# Reshaping a minibinder's interface with a Limnothrix DUF5615 protein

The binder covers a helix, a neighboring strand and the adjoining loops of its target, a DUF5615 domain-containing protein from Limnothrix. This surface mixes charged, polar and nonpolar side chains, and the 94-residue minibinder meets it with its second and third helices.

Target sequence: MLLTPPQPVSQPRLGFYLDDSLDPAVSAALRGYGVRATRPTEVKLQNQSDATQLLFAHRHQLVFVTAEVTLVKFAGSQKDHGGVVYSPLALPIGRIVRQLLLLYETFQPTELAGKIEILS

Starting binder: MKELYEEVKKVIEEVSKENPEYREYLKDLLDFLYRAYRHALEKEEGRKEYFIKLLRRLLPVIRRGASREAGEEEKKIDEELDRRIEEVIKKYEQ

Predicted starting complex, target first:
């Protein structure tokens, strides 16, 4: 056994990539709580395909948040993403934020990878 | 593990009936409880242990959310939830 004890790999806390279908207030609220939240324009992806944006989120260990069913269906056909949250357009911003904070506090990124979460 | 889920669910539902002004908050907790249960069901082994782990991560969220934004009555409700849910969890850890 090595003299250095094995260190558990620290998982970063959940972060979120919120596409343009989400009200910008959602990302602002998450940041106010100290949660990593990124929007497409902040990383110059606002005009890129869904596949490109989903890949970016996966590479940066960000859970993808969208109100667009087409992206959810695209992600559902794949295994290789960091997690997707579907947020119906009708949900109040406060409920969206609360549900994302619950995810943030309860789950590690590896526990959401490859999964689709539907907010309600 | 289903019995644990049902008992925690019952606690939240009872508190919701007693405090209808907090029904939407408590519904969000019920919805999230089910999400945690569903994640635990997907485990091949250690389902109950994983579900308990998720529940224990949830308890501090209940305390923090209510305490920061609540008046005295809402704080009492969250303290009751925390205590009763903790009691249920302990039954299933033994």
């Amino acid at each position: 056994m090595l003299l250095t004890p094995p260190q558990p790999v620290s998982q970063p806390r959940l972060g979120f990539y919120l596409d343009d279908s989400l009200d910008p207030a959602v990302s602002a609220a998450l940041r106010g709580y100290g949660v990593r939240a990124t929007r497409p324009t902040e990383v110059k992806l606002q005009n890129q395909s869904d596949a490109t944006q989903l890949l970016f989120a996966h590479r940066h260990q960000l859970v993808f948040v969208t109100a667009e069913v087409t992206l959810v269906k695209f992600a559902g056909s794949q295994k290789d993403h960091g997690g997707v949250v579907y947020s119906p357009l009708a949900l109040p911003i406060g409920r969206i934020v609360r549900q994302l904070l619950l995810l943030y506090e309860t789950f590690q990124p590896t526990e959401l990878a490859g999964k689709i979460e539907i907010l309600s | 593990m289903k019995e644990l889920y049902e008992e925690v669910k019952k606690v939240i539902e009872e508190v919701s009936k007693e405090n209808p002004e907090y029904r939407e908050y408590l519904k969000d907790l019920l919805d999230f409880l089910y999400r945690a249960y569903r994640h635990a069901l997907e485990k091949e082994e250690g389902r109950k242990e994983y579900f308990i782990k998720l529940l224990r991560r949830l308890l501090p969220v209940i305390r923090r959310g209510a305490s920061r934004e609540a008046g005295e009555e809402e704080k009492k409700i969250d303290e009751e939830l925390d205590r009763r849910i903790e009691e249920v969890i302990k039954k299933y850890e033994q």

All structures and outcomes here are computed; none comes from a measurement. Each design makes one swap in the binder and is compared with the parent, the best design up to that point.

## Design 1: Tyr34Arg

What happens when arginine replaces Tyr34 on the binder's second helix?

Prediction: The swap is computed to be favorable and is carried forward. Tyrosine has no lasting target contact, and arginine only grazes the target's terminal Ser120. Binder Lys27 also comes to rest against target Arg95, but these modest changes do not clearly explain the gain.

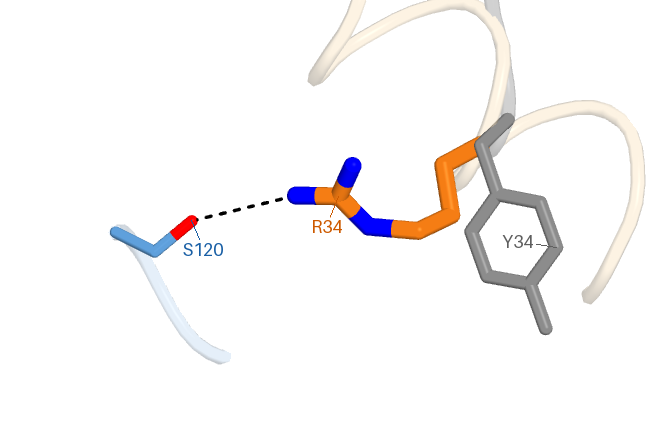
Tyr34Arg near target Ser120, with the old side chain in gray, the new one in orange and target residues in blue. The close-ups each come from a single predicted structure, whose polar contacts are dashed; a bond that most other predictions lack is treated as absent in the text.

## Design 2: His39Lys

How does lysine compare with His39 on the same helix?

Prediction: Lysine is computed to be strongly unfavorable. Histidine lies against target Phe107, Lys115 and Glu117 and hydrogen-bonds to Glu117. Lysine still touches Phe107 and forms a salt bridge with Glu117, but gives up the other packing, while binder Arg38 loses its own bridge to Glu117. The ring's fit probably matters more than added charge.

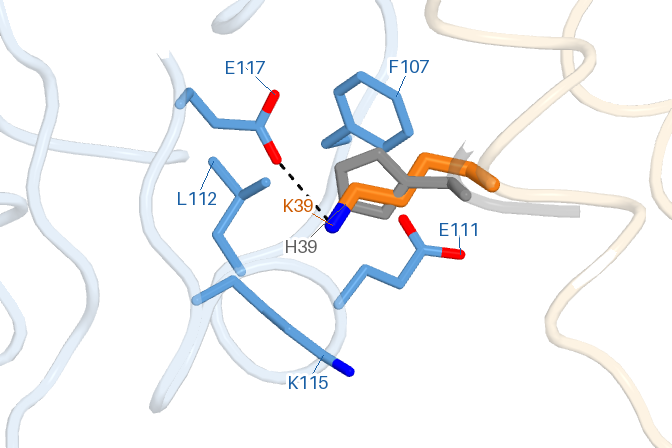
His39Lys with target Phe107, Lys115 and Glu117.

## Design 3: Asp28Tyr

What does tyrosine do in place of the second helix's Asp28?

Prediction: The computed effect is very unfavorable. Aspartate makes salt bridges with Arg95 and Arg98 on the target helix. Tyrosine rests against those arginines and target Gln99, but lacks the negative charge that this basic patch seems to need.

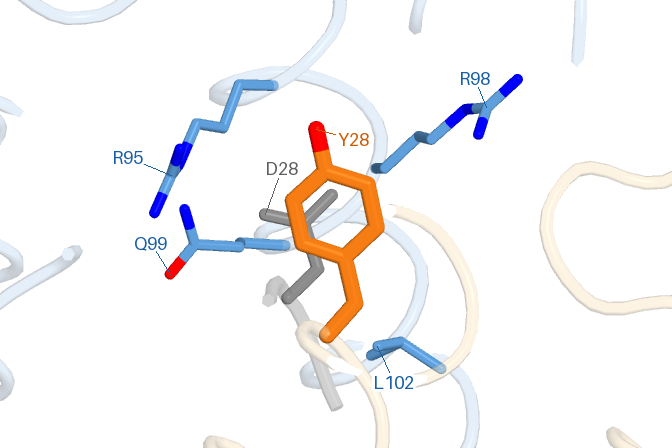
Asp28Tyr with target Arg95, Arg98, Gln99 and Leu102.

## Design 4: Arg34Gln

What follows if the binder's Arg34 becomes glutamine?

Prediction: The swap is computed to be roughly neutral, and the parent keeps arginine. The faint touch on target Ser120 disappears, as does binder Lys27's packing against target Arg95, suggesting that neither contributes much.

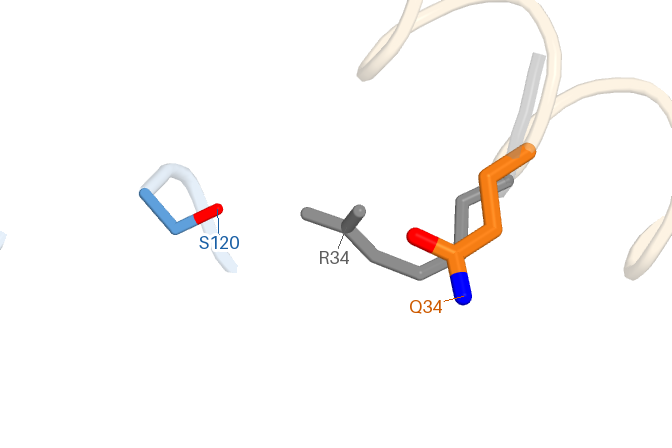
Arg34Gln beside target Ser120.

## Design 5: Leu54Ala

How does the binder respond to alanine at Leu54, on its third helix?

Prediction: This change is computed to be highly unfavorable. Leucine sits against Phe107 in a target loop. With alanine, the binder cannot be placed reliably, so its new contacts are unknown. Loss of nonpolar packing is a plausible cause.

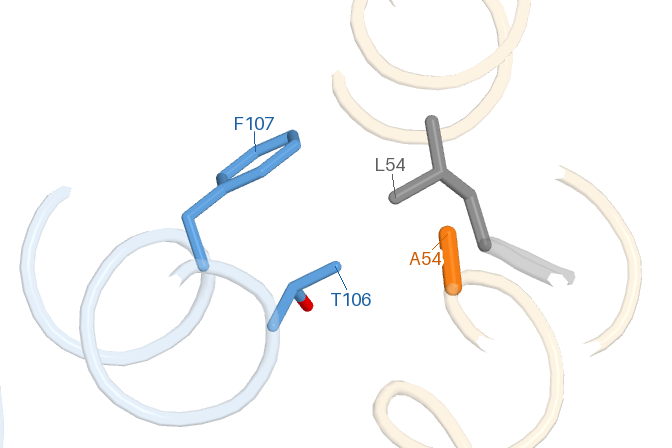
Leu54Ala with target Thr106 and Phe107.

## Design 6: Glu24Asp

What comes of shortening Glu24, early in the second helix, to aspartate?

Prediction: Aspartate is computed to be favorable and joins Arg34 in the parent. Glutamate only brushes target Arg98, whereas aspartate packs against target Arg95 and forms a salt bridge with it. Binder Lys27 leaves Arg95 to hydrogen-bond with the backbone of target Ser120. The shorter acid may position its charge better.

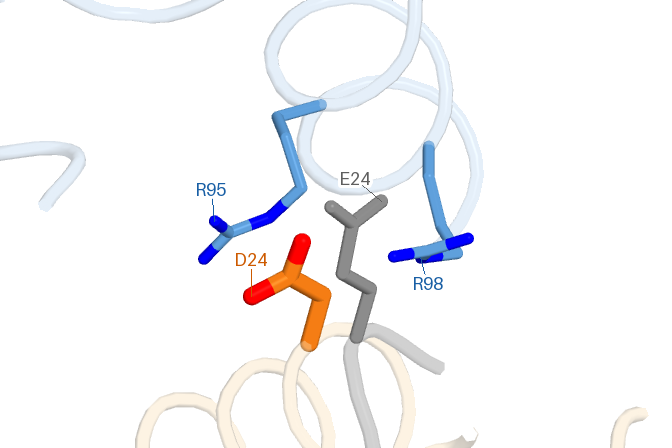
Glu24Asp with target Arg95 and Arg98.

## Design 7: Leu58Ser

What is the effect of serine at the third helix's Leu58?

Prediction: It is computed to be unfavorable. Either residue only skims target Leu102 and Thr106, and binder Leu54 gains contact with Thr106, so the interface does not explain the loss. Leucine may support the binder's own fold.

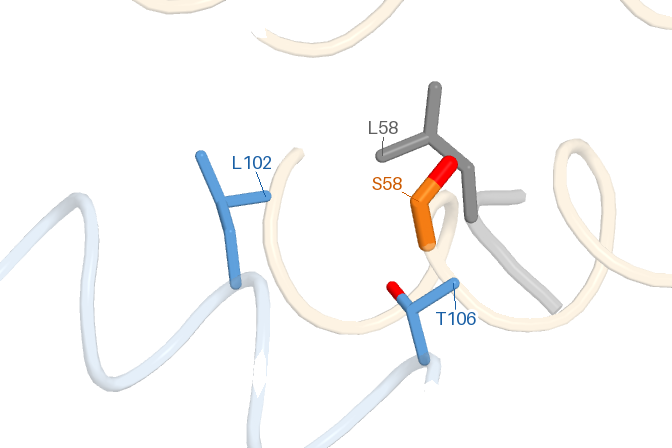
Leu58Ser near target Leu102 and Thr106.

## Design 8: Arg38Asn

How does asparagine fare in place of Arg38 on the second helix?

Prediction: The computed result is strongly unfavorable. Arginine forms a salt bridge with Glu117 on the target strand; asparagine, shorter and neutral, makes no stable target contact. Binder Arg35 also slips off target Phe107, among other changes. Reach and positive charge likely count here.

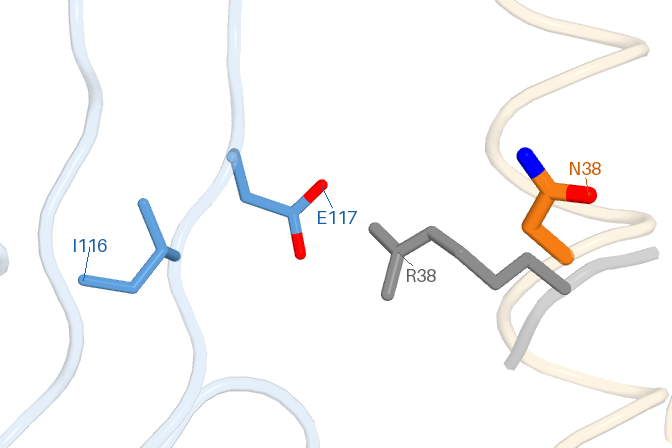
Arg38Asn with target Ile116 and Glu117.

## Design 9: Glu42Asp

What if Glu42, late in the second helix, becomes aspartate?

Prediction: Little change is computed, so glutamate stays. Either acid forms the salt bridge with target Lys115, which apparently tolerates the difference in length.

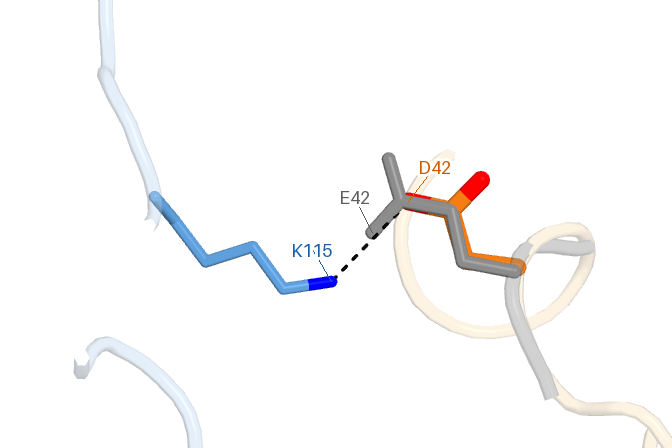
Glu42Asp beside target Lys115.

## Design 10: Asp31Val

What does valine do at Asp31, midway along the second helix?

Prediction: The swap is computed to be favorable, making this design the parent. Aspartate's hydrogen bond to target Ser120 gives way to valine's packing against target Gln99. Binder Arg35 gains contact with target Leu103, and binder Lys27 returns from Ser120 to target Arg95. Closer packing along the target helix may account for the gain.

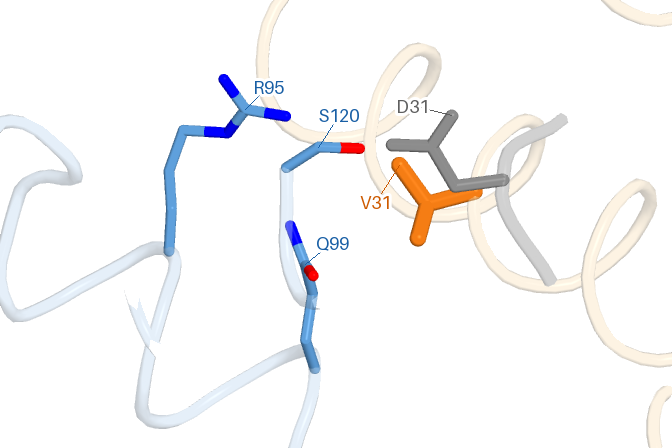
Asp31Val with target Arg95, Gln99 and Ser120.

## Design 11: Val31His

How does histidine compare with that valine?

Prediction: Histidine is computed to be unfavorable, and valine remains. The ring trades contact with target Gln99 for packing and a backbone hydrogen bond at target Ser120. Since aspartate also bonds to Ser120, Gln99 seems the more useful partner for this position.

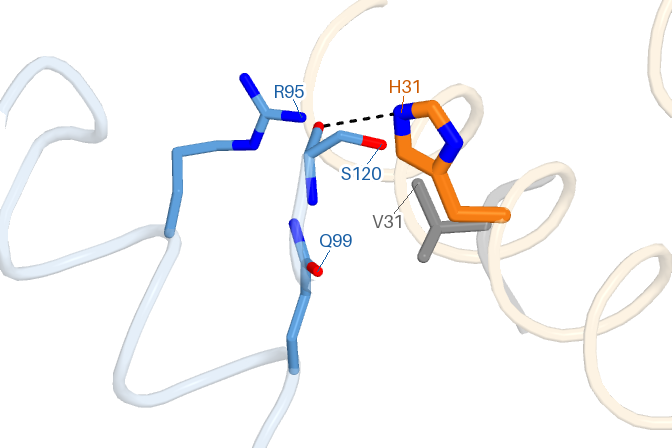
Val31His with target Arg95, Gln99 and Ser120.

## Design 12: Asp28Glu

What happens when binder Asp28 is lengthened to glutamate?

Prediction: The longer acid is computed to be very unfavorable. Salt bridges to target Arg95 and Arg98 survive, but packing against Arg98 goes, along with the packing and hydrogen bond that aspartate makes with target Gln99 in this parent. Binder Asp24, Tyr25 and Lys27 lose packing too. Charge alone appears insufficient without the fit.

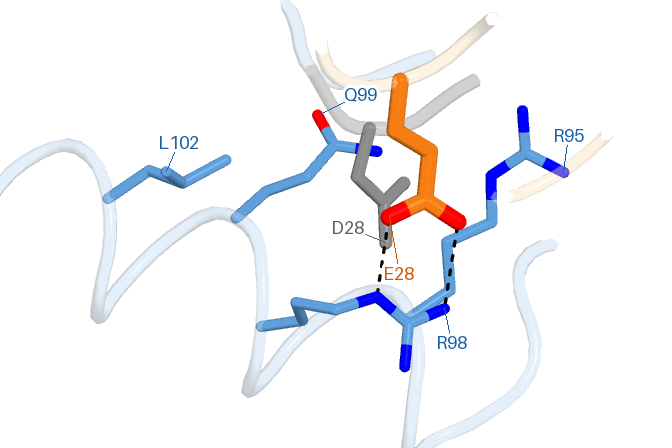
Asp28Glu with target Arg95, Arg98, Gln99 and Leu102.

## Design 13: Arg57Ala

What results from placing alanine at the third helix's Arg57?

Prediction: A large unfavorable effect is computed. Arginine lies against target Thr106, hydrogen-bonds to its backbone and forms a salt bridge with target Glu111. Alanine keeps only the packing. Binder Lys53 picks up a bridge to Glu111, apparently without making up the loss.

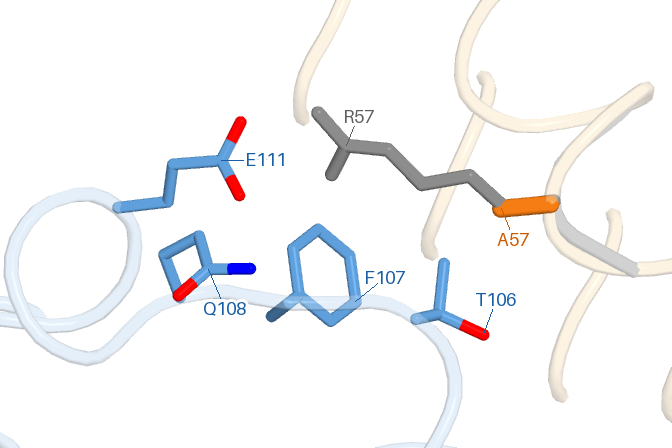
Arg57Ala with target Thr106, Phe107, Gln108 and Glu111.

## Design 14: Leu58Ser

How does serine at position 58 behave in a parent carrying Val31?

Prediction: Here it is computed to be strongly unfavorable. Leucine's light touch on target Leu102 and Thr106 shrinks to Thr106 alone. Binder Phe32 loses contact with target Phe107, although binder Leu54 and Val61 gain packing. An indirect effect on how the binder's helices sit could explain both serine results.

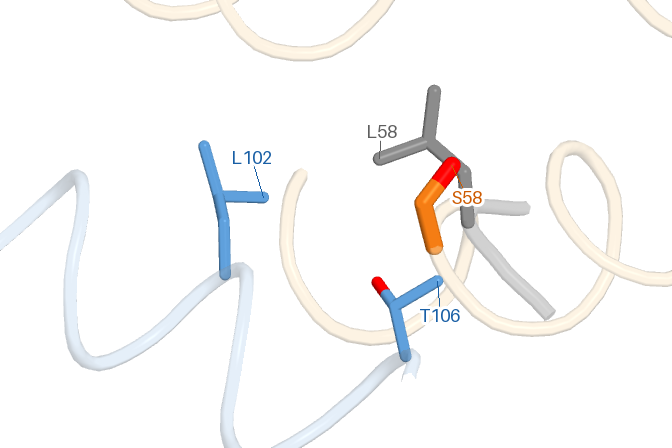
Leu58Ser with target Leu102 and Thr106.

## Design 15: Arg57Met

What does methionine do in place of binder Arg57?

Prediction: Methionine is computed to be highly unfavorable. Like alanine, it touches target Thr106 but supplies neither the backbone hydrogen bond nor the bridge to target Glu111. Together, these swaps suggest that arginine's charged, hydrogen-bonding tip is what matters.

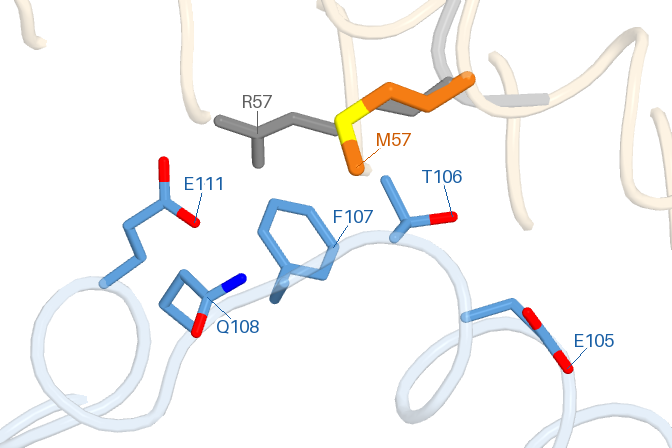
Arg57Met with target Thr106, Glu111 and their neighbors.

## Design 16: Lys27Gln

What if glutamine replaces Lys27 on the second helix?

Prediction: The computed outcome is essentially unchanged, and lysine is retained. Both residues lean on target Arg95. Glutamine removes a close approach of positive charges, and binder Asp24 regains a salt bridge with Arg95, yet no clear benefit follows.

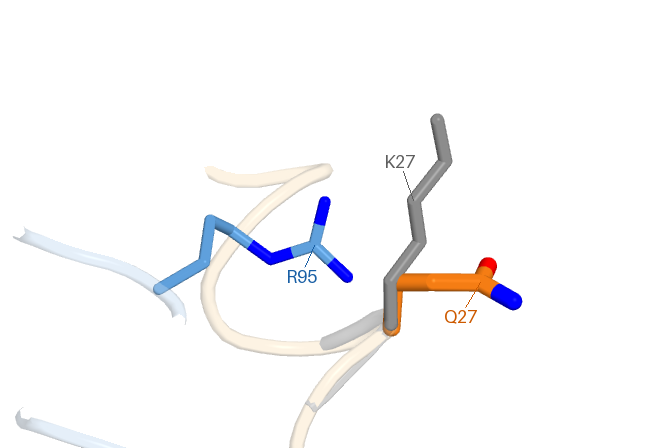
Lys27Gln beside target Arg95.

## Design 17: Asp28Gln

How does glutamine fare at binder Asp28?

Prediction: The swap is computed to be strongly unfavorable. Glutamine still lies against target Arg95 and Arg98, but loses the salt bridges to them and the hydrogen bond to target Gln99. It probably combines glutamate's excess length with a lack of charge.

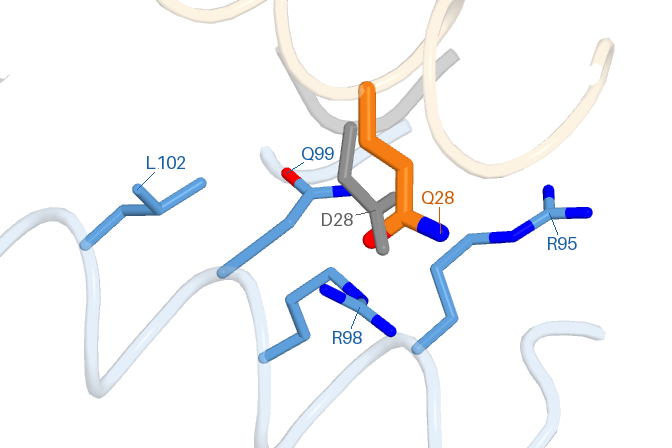
Asp28Gln with target Arg95, Arg98, Gln99 and Leu102.

## Design 18: Ala36Val

What follows when the second helix's Ala36 becomes valine?

Prediction: Valine is computed to be very unfavorable. Alanine has no persistent target contact, and valine just reaches target Thr106 and Phe107. Farther away, binder Asp28's hydrogen bond with target Gln99 switches to a backbone one, and binder Asp24 and Lys27 stop packing against target Arg95. The added bulk may disturb how the helix is seated.

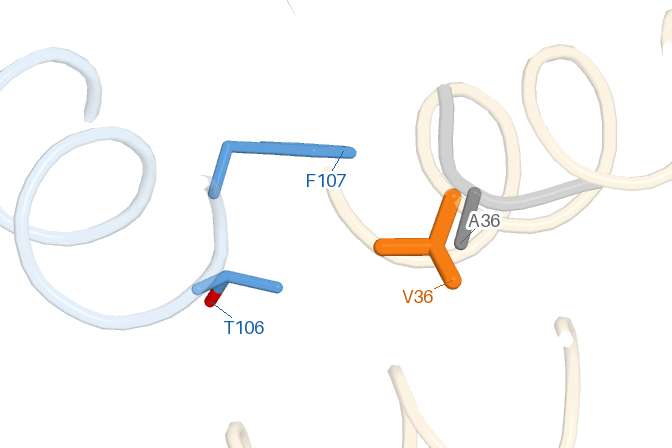
Ala36Val near target Thr106 and Phe107.

## Design 19: Asp28Met

What is the effect of methionine at binder Asp28?

Prediction: The computed effect is highly unfavorable. Methionine packs against target Arg98, Gln99 and Leu102, but aspartate's salt bridges and hydrogen bond vanish, and the binder shifts on the target. Nonpolar contact seems a poor substitute for a short acid.

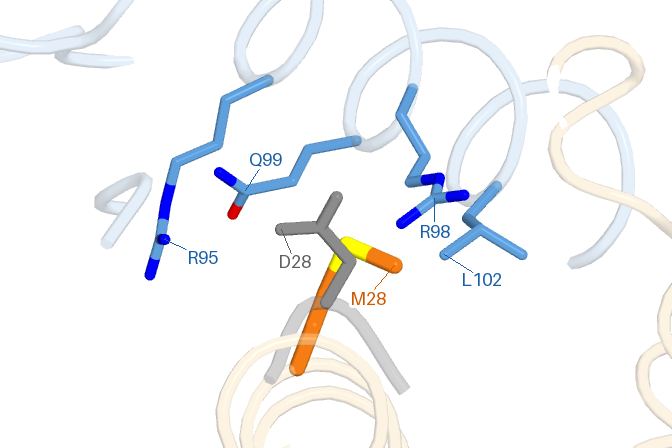
Asp28Met with target Arg95, Arg98, Gln99 and Leu102.

## Glu24Asp/Asp31Val/Tyr34Arg

The best overall is Design 10, whose accumulated swaps are computed to be strongly favorable relative to the starting binder. Its interface is predicted with confidence.

Final binder: MKELYEEVKKVIEEVSKENPEYRDYLKDLLVFLRRAYRHALEKEEGRKEYFIKLLRRLLPVIRRGASREAGEEEKKIDEELDRRIEEVIKKYEQ

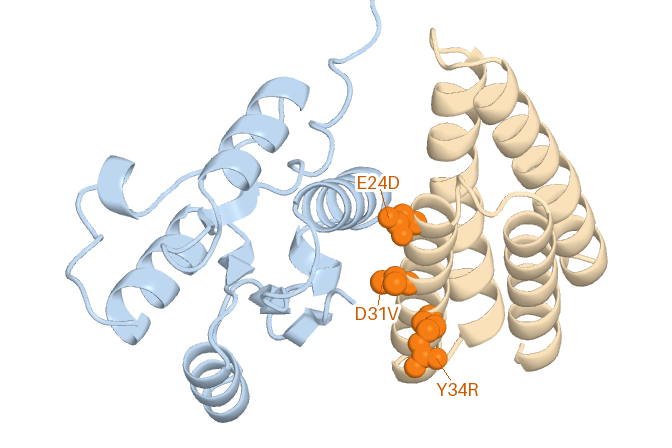
The final complex, with the target in pale blue, the binder in pale orange and the Glu24Asp/Asp31Val/Tyr34Arg side chains as orange spheres.

## What this target wants from a binder

Along the target helix, the predictions favor aspartate at binder position 28, engaging target Arg95, Arg98 and Gln99. They also favor a short acid at 24 and a compact, nonpolar valine at 31. At the target strand, they favor binder Arg38 and His39 facing Glu117, with either acid at 42 opposite Lys115. Around the intervening target loop, they favor binder Leu54 against Phe107 and binder Arg57 linking Thr106 to Glu111.

Binder positions 27 and 34 appear more forgiving: both accept glutamine, and arginine is preferred to tyrosine at 34. The predictions argue against lengthening or neutralizing binder Asp28, removing the charge at 38 or 57, exchanging His39 for lysine and shrinking Leu54. They also disfavor valine at 36 and serine at 58, even though those positions scarcely meet the target.